Scientist: The site on YtxJ, a bacillithiol system protein from Neolewinella agarilytica, mixes exposed hydrophobic side chains with serines and arginines. A binder has to cover the greasy parts while making up for the water it strips from the polar ones.

The target sequence is: MNWHHITSVNDIETIIDRSRVVPCLILKHSTRCPISSMAKNRLEMSWDINEEELDTYFLDLIRYRDVSNQIAATFGVQHESPQAILIKDGQAIYDASHLNIRIDDLRLAQSQDT

The starting design, an 84-residue minibinder, is: SARERRVAARLYGYAKILKDKVRALGLTSKADKREVTREFLAKNISRSDPDFYPPSIEYSEEEYADMANEYVGAALYFVERLLQ

Computed backbone of the complex, before any changes:
Amino acid sequence: MNWHHITSVNDIETIIDRSRVVPCLILKHSTRCPISSMAKNRLEMSWDINEEELDTYFLDLIRYRDVSNQIAATFGVQHESPQAILIKDGQAIYDASHLNIRIDDLRLAQSQDT
Amino acid sequence: SARERRVAARLYGYAKILKDKVRALGLTSKADKREVTREFLAKNISRSDPDFYPPSIEYSEEEYADMANEYVGAALYFVERLLQ
């Protein structure tokens, strides 16, 4: 899997537009916290979704706090860390936090959205 | 990493204690369980703890808050699994 790095609020509009083509996963990550590292590593090690079926975006929420706040406001998802948010057609269709971030749940949410 | 494993193990150990406390208090809502978890971790994890807050890194108050919330969330995850 390949992480696209979110570094500005303008990237949010890019993600919204891209999410009309393929679902977009945003991972909010605290780079200094082992729980974020564990969640990201678990997701990477279990990842079995084709790159063309879902795009992945990484946010360093320590460095880009304003972007993290804008994501919460734009998609109506209360901020948590680590947090995975699945965007389709410009809307959050699923979110999970901490150690509840699991690829099986992502696949289920992706397949049940109509 | 070894630090990640130590942190997870320590949080799991705390969760075993917290599970018993949650049951004794009859807490059923996630918000109530989270608050008890938050209070317990605040008393048992110092900001000077070398596993949770390595001294080689300077932390802002926002970073402390995010890290503390991550530890609460992970501990609560373990508590919920132990209650099942």

How do they meet?

Colleague: All the structures and outcomes here come from computation, not experiment. The binder's first helix lies against target P34 and M38, and a loop reaches target R32. Its third helix runs from target I62 and R65, past C33, I35 and the serines S36 and S81, to L99 and N100.

Scientist: Each trial mutates the best binder so far, which we'll call the template. What happens with K30->W, E58->D and E70->W?

Colleague: That design is predicted to bind much more weakly. In the template, binder E70 sits among target C33, I35 and P82, hydrogen bonding to S81 and to both the side chain and backbone of S36. Tryptophan probably cannot reproduce that, but the mutant has no reliable pose, and the other mutations may contribute.

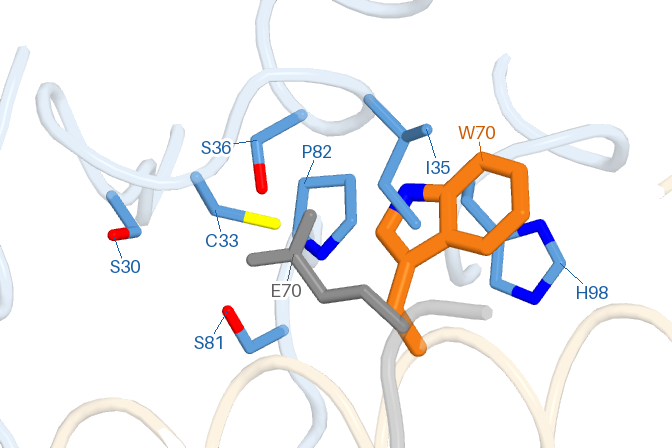
Binder E70->W near target S36 and S81, with the old side chain gray, the new one orange and target residues blue. Each close-up shows one of several predicted models, with close polar atoms joined by dashes; only those that persist from model to model count as bonds in the text.

Scientist: What about E63->D, E70->Q and A74->V?

Colleague: Predicted binding is weaker. Binder E63 normally forms a salt bridge with target R32, and binder A74 rests on target I35. Glutamine keeps the length of E70 without its charge, which might weaken the serine hydrogen bonds, though the new arrangement is uncertain.

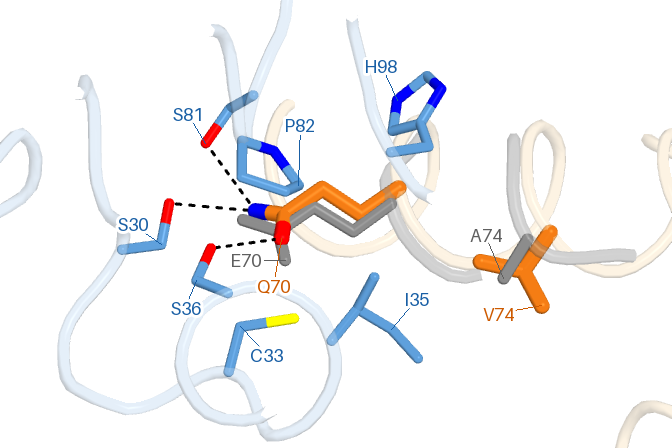
Binder E70->Q and A74->V beside target I35, S36 and S81.

Scientist: And Y71->W with G73->T?

Colleague: The pair is predicted to bind far more weakly. Binder Y71 covers target C33, P34 and I35, while binder G73 only grazes target H98. Both replacements add bulk, so crowding is plausible, but there is no dependable structure to confirm it.

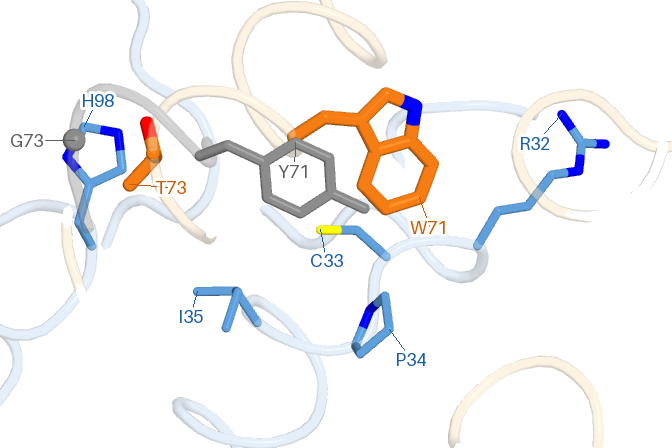
Binder Y71->W and G73->T with target C33, P34, I35 and H98.

Scientist: How do E70->I and G73->R fare?

Colleague: Much weaker binding is expected, with no settled placement. Isoleucine's side chain cannot accept hydrogen bonds from the target serines, and arginine puts a long, charged group where glycine just reaches target H98. Either could hurt.

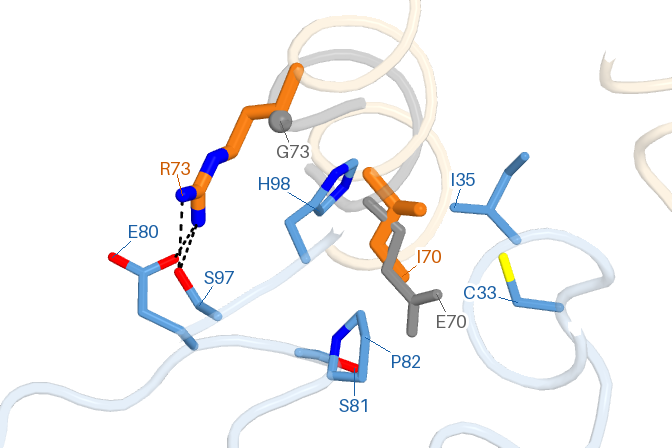
Binder E70->I and G73->R near target I35, E80, S81 and H98.

Scientist: Suppose we take V7->E, E58->Y and Y77->M.

Colleague: This one is computed to bind much more weakly, and its pose is unclear. Glutamate brings charge to the spot where binder V7 meets nonpolar target P34, and methionine removes the ring lying on target L99 and N100. Binder E58 makes a backbone hydrogen bond to target R32, so its side chain may matter less.

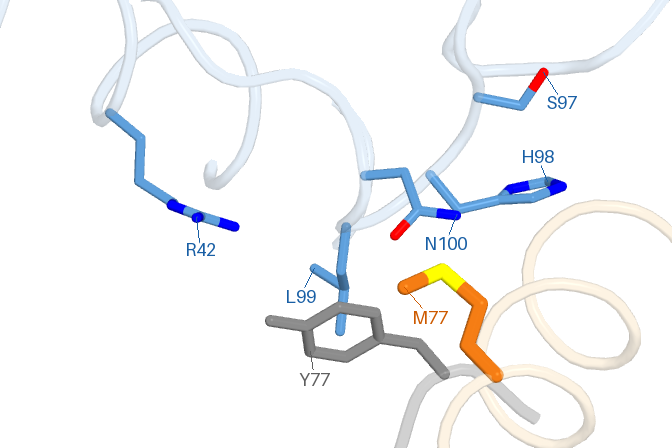
Binder Y77->M beside target L99 and N100.

Scientist: What do E70->R and Y77->T do?

Colleague: They weaken predicted binding greatly. Arginine reverses the charge facing target S36 and S81, and threonine offers target L99 and N100 less surface than tyrosine. Those are inferences from the template, since the mutant cannot be placed reliably.

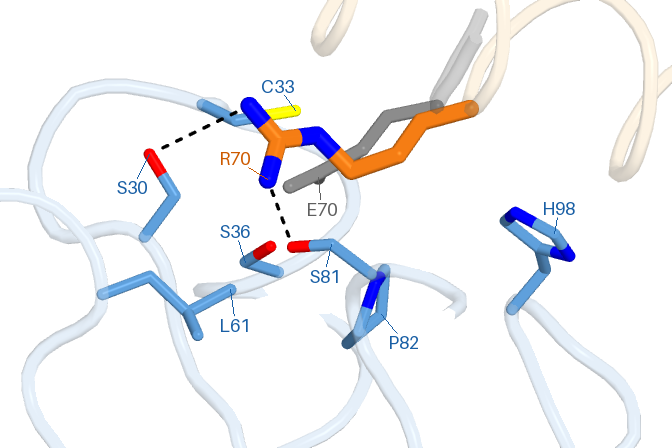
Binder E70->R among target C33, S36, S81 and P82.

Scientist: How about E63->D, N69->R and A74->V?

Colleague: The design is predicted to bind more weakly, in an uncertain orientation. A shorter acid at binder 63 may reach target R32 and I62 less well, while binder N69 only brushes target H98 to begin with. E63->D and A74->V travel together again, so their effects remain entangled.

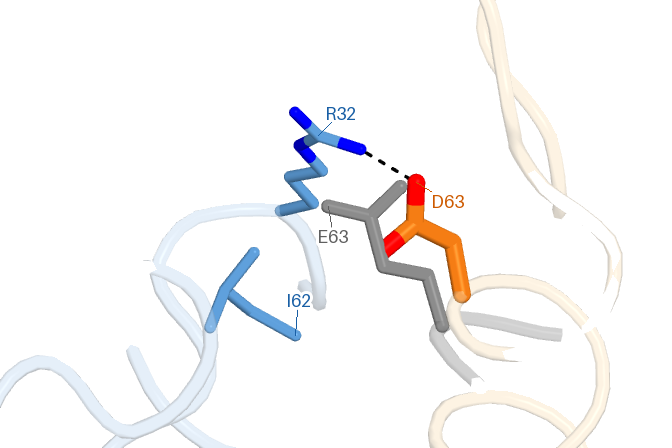
Binder E63->D with target R32 and I62.

Scientist: And E4->D, E70->D and F78->A?

Colleague: Modelled binding is weaker. Each mutation shortens a contacting binder side chain: E4 on target P34 and M38, E70 at the target serines, and F78 on target L99. Aspartate keeps the charge, so reach may matter too, though no clear pose shows which contact suffers.

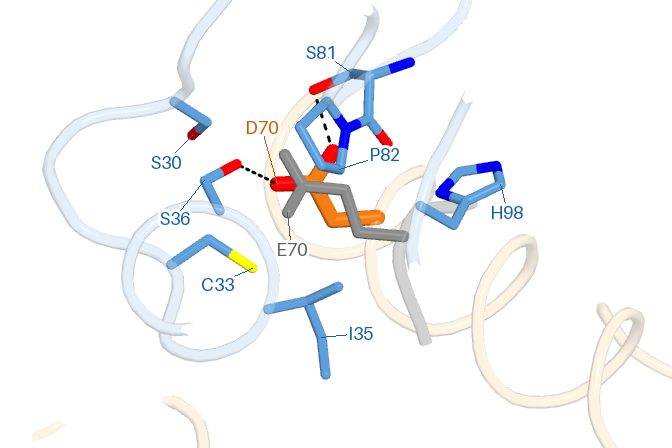
Binder E70->D near target I35, S36 and S81.

Scientist: What comes of A8->V and R34->D?

Colleague: Predicted binding is about the same, so the template stays. Valine at binder 8 rests on target M38 as alanine does, and binder 34 gives up only a glancing contact with target H98. Both positions seem to have some latitude.

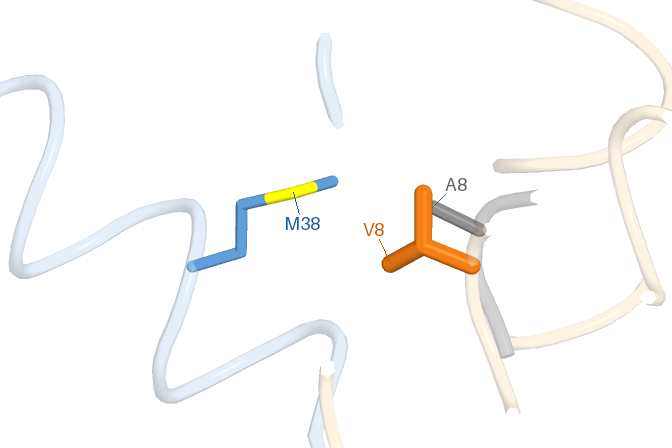
Binder A8->V beside target M38.

Scientist: Take E70->V with F78->I.

Colleague: That is expected to bind far more weakly, and no trustworthy complex emerges. Valine has no polar group for target S36 and S81, and isoleucine replaces the ring on target L99. The repeated losses point toward binder E70, although it never changes alone.

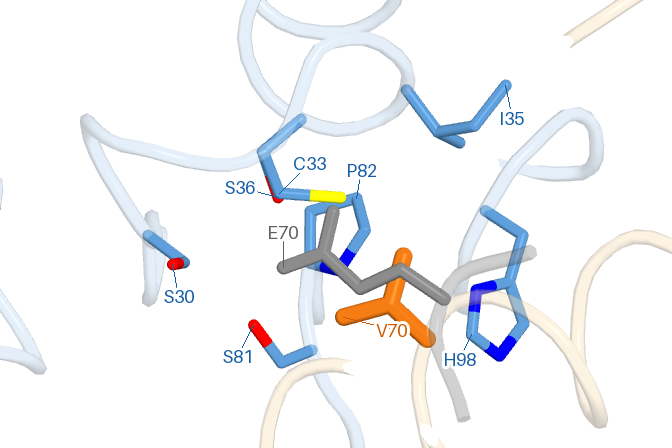
Binder E70->V among target C33, I35, S36 and S81.

Scientist: What about N69->R and G73->L?

Colleague: The prediction is weaker binding. Both original residues only skim target H98, so there is little contact to lose. Larger side chains might keep the helix from settling, but with the pose unresolved, the contacts don't explain this one.

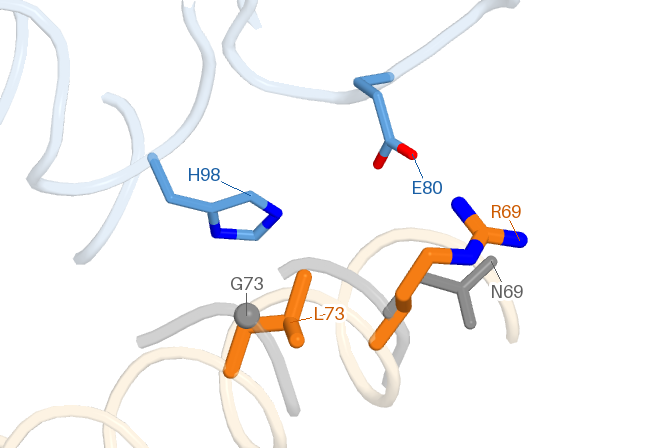
Binder G73->L and N69->R near target E80 and H98.

Scientist: And R3->N, I57->M and E62->Q?

Colleague: Computed binding is essentially unchanged, and none is kept. Binder N3 retains only a faint touch on target P34, while binder M57 and Q62 still lie against target R32 and R65, respectively. Binder E4 also picks up target S37. Small gains and losses may cancel.

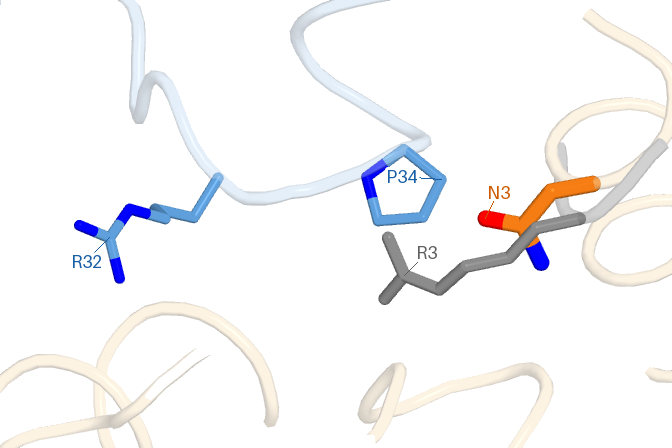
Binder R3->N with target R32 and P34.

Scientist: How do E62->W, Y64->R and M67->N fare?

Colleague: This design is predicted to bind much more tightly and becomes the template. Binder E62 touches only target R65, whereas W62 spreads over target L61, I62 and R65. A broad indole plausibly suits those hydrophobic side chains and the arginine's flat end. Binder N67 keeps methionine's contact with target C33, and binder 64 has no lasting contact before or after.

Elsewhere, binder D66 trades its salt bridge with target R65 for a hydrogen bond to target S81, and binder E4 gains target S37. Tryptophan is the likeliest contributor, but this trial doesn't isolate it.

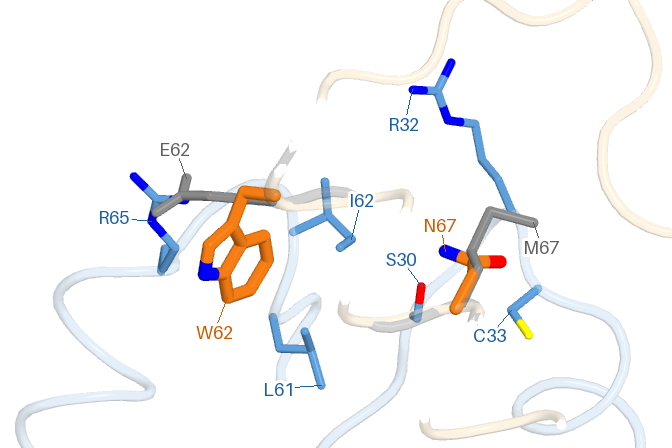
Binder E62->W and M67->N with target C33, L61, I62 and R65.

Scientist: From that template, what happens with R34->K, W62->E and A68->F?

Colleague: Predicted binding is much weaker. Binder E62 and D66 both form salt bridges with target R65, but position 62 leaves target L61 and I62, and D66 loses its hydrogen bond to target S81. Binder 34 shifts a marginal contact from target H98 to E80, and binder F68 makes no steady contact. Salt bridges seem a poor exchange for the ring's packing here.

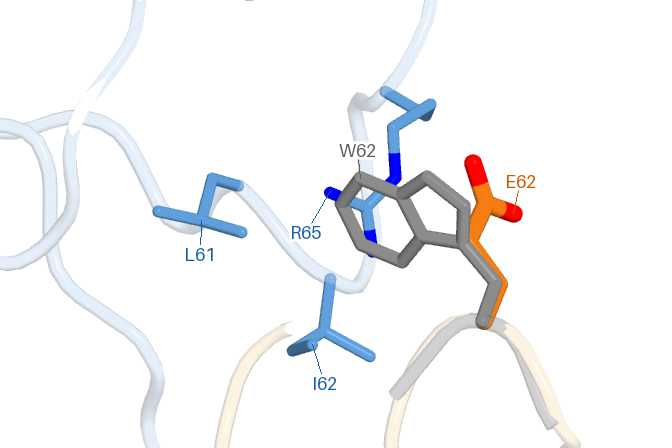
Binder W62->E beside target L61, I62 and R65.

Scientist: And G13->E with W62->E?

Colleague: Again the design is expected to bind far more weakly. The same salt bridges appear, and the same packing and hydrogen bond vanish, while binder 13 stays out of steady contact. A matching loss with different companion mutations strengthens the case for W62.

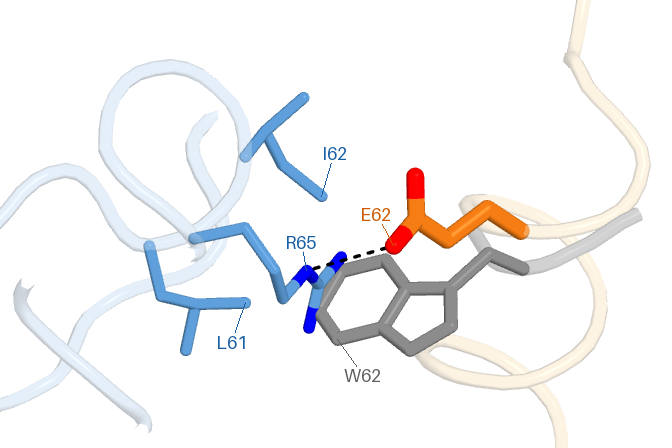
Binder W62->E facing target L61, I62 and R65.

Scientist: What do P55->A and A74->V do?

Colleague: They make modelled binding much weaker, and the contacts don't say why. Binder 74 touches target I35 and L99 as either alanine or valine, and binder 55 has no stable contact either way. Valine is bulkier and less suited to a helix, and losing proline may loosen the loop, so either could be responsible.

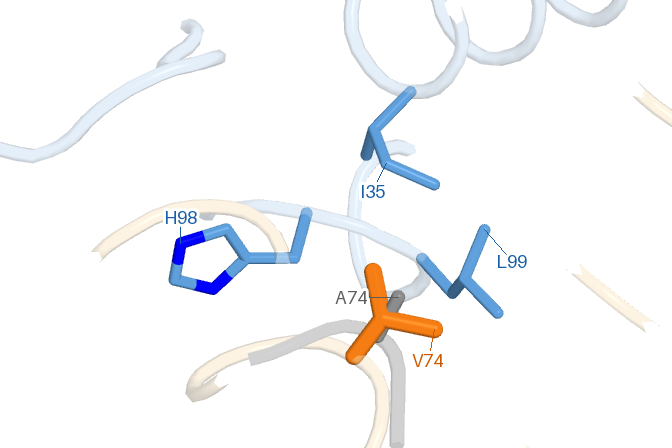
Binder A74->V near target I35, H98 and L99.

Scientist: How about R34->L and D66->Q?

Colleague: The pair is predicted to bind more tightly, and both enter the template. Binder D66 hydrogen bonds to target H79 and S81. Q66 keeps the H79 bond, gives up the other and lies against target L61 and I62, where a longer, neutral side chain may be easier to bury. Binder N67 gains a hydrogen bond to target S30, while binder W62 leaves target L61. Binder L34 loses arginine's slight touch on target H98, so the contacts suggest glutamine drives the gain, without proving it.

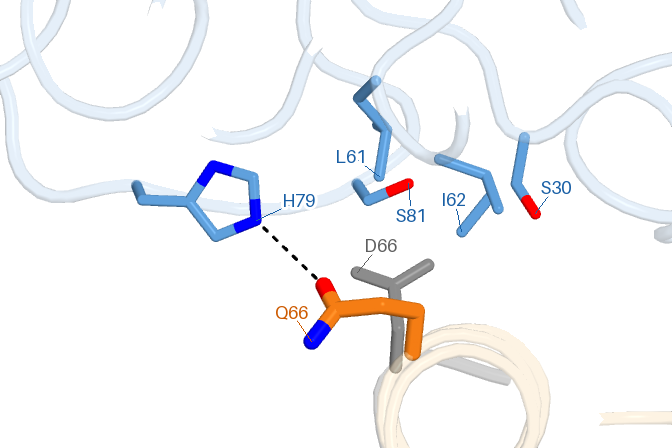
Binder D66->Q among target L61, I62, H79 and S81.

Scientist: Suppose we then take W62->Q, E70->I and Y77->L.

Colleague: Far weaker binding is predicted, with no credible pose. The binder loses the ring on target R65, the carboxylate at target S36 and S81, and the ring on target L99 and N100. Their shares in the loss can't be separated.

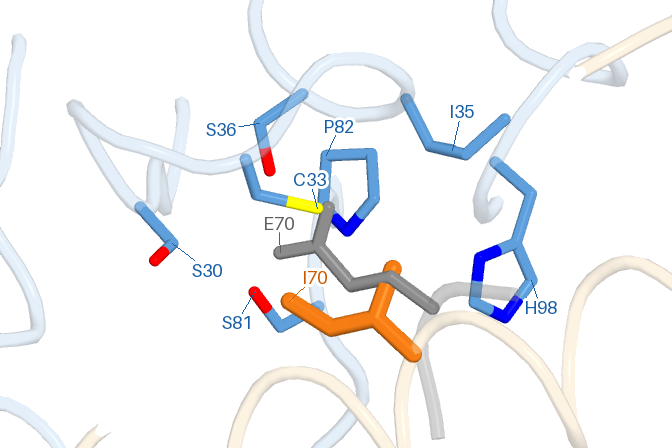
Binder E70->I near target C33, S36 and S81.

Scientist: And E4->W, E58->D and E70->I?

Colleague: This design is computed to bind much more weakly, but its pose is readable. Binder I70 still fits against target C33, I35, S81 and P82, yet the hydrogen bonds to S36 and S81 are gone. Binder W4 keeps target P34 and M38 but loses S37, binder D58 scarcely reaches target R32, and binder A74 leaves target L99. New contacts from binder V7 and L11 to target I35 don't compensate. Despite the accompanying changes, this suggests that filling the space at binder 70 is not enough without satisfying the polar groups around it.

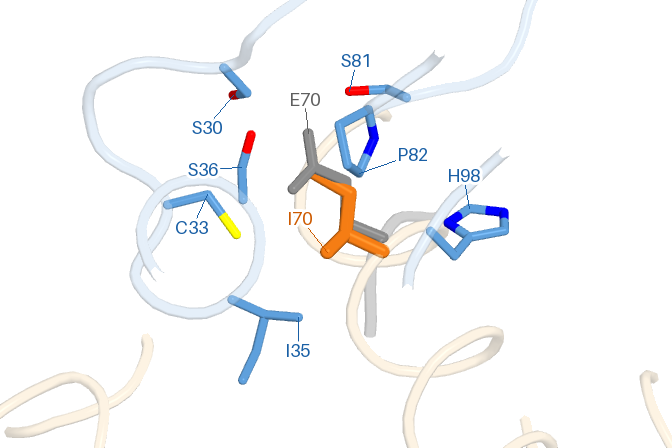
Binder E70->I among target C33, I35, S36, S81 and P82.

Scientist: Which design comes out best overall?

Colleague: The one carrying R34->L, E62->W, Y64->R, D66->Q and M67->N. It is predicted to bind much more tightly than the start, and its modelled interface is confident.

Its sequence is: SARERRVAARLYGYAKILKDKVRALGLTSKADKLEVTREFLAKNISRSDPDFYPPSIEYSEWERAQNANEYVGAALYFVERLLQ

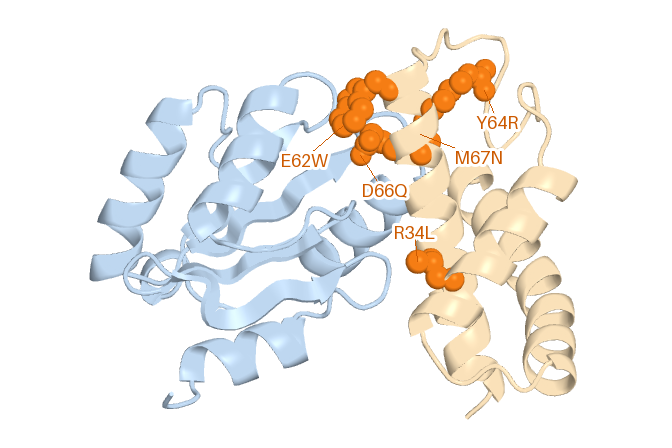
The whole final complex, with the target pale blue, the binder pale orange and side chains that differ from the start as orange spheres.

Scientist: So what does this target want from a binder?

Colleague: The predictions favor an interface carried by the binder's third helix, with glutamate at 70 hydrogen bonding to target S36 and S81. Around it they favor keeping binder Y71 over target C33, P34 and I35, a small alanine at 74, and aromatic Y77 and F78 against target L99. Toward the helix's start, they favor tryptophan at binder 62 against target R65, glutamate at binder 63 paired with target R32, and glutamine at binder 66 reaching target L61, I62 and H79. Binder N67 adds a hydrogen bond to target S30, and the first helix covers target P34 and M38, with apparent latitude at binder 3 and 8.

They disfavor replacing binder E70, even with a close relative, returning 62 to glutamate, enlarging 71, 73 or 74, and removing the rings at 77 and 78. Since every trial combines mutations, these preferences are inferences, best supported for binder E70 and W62.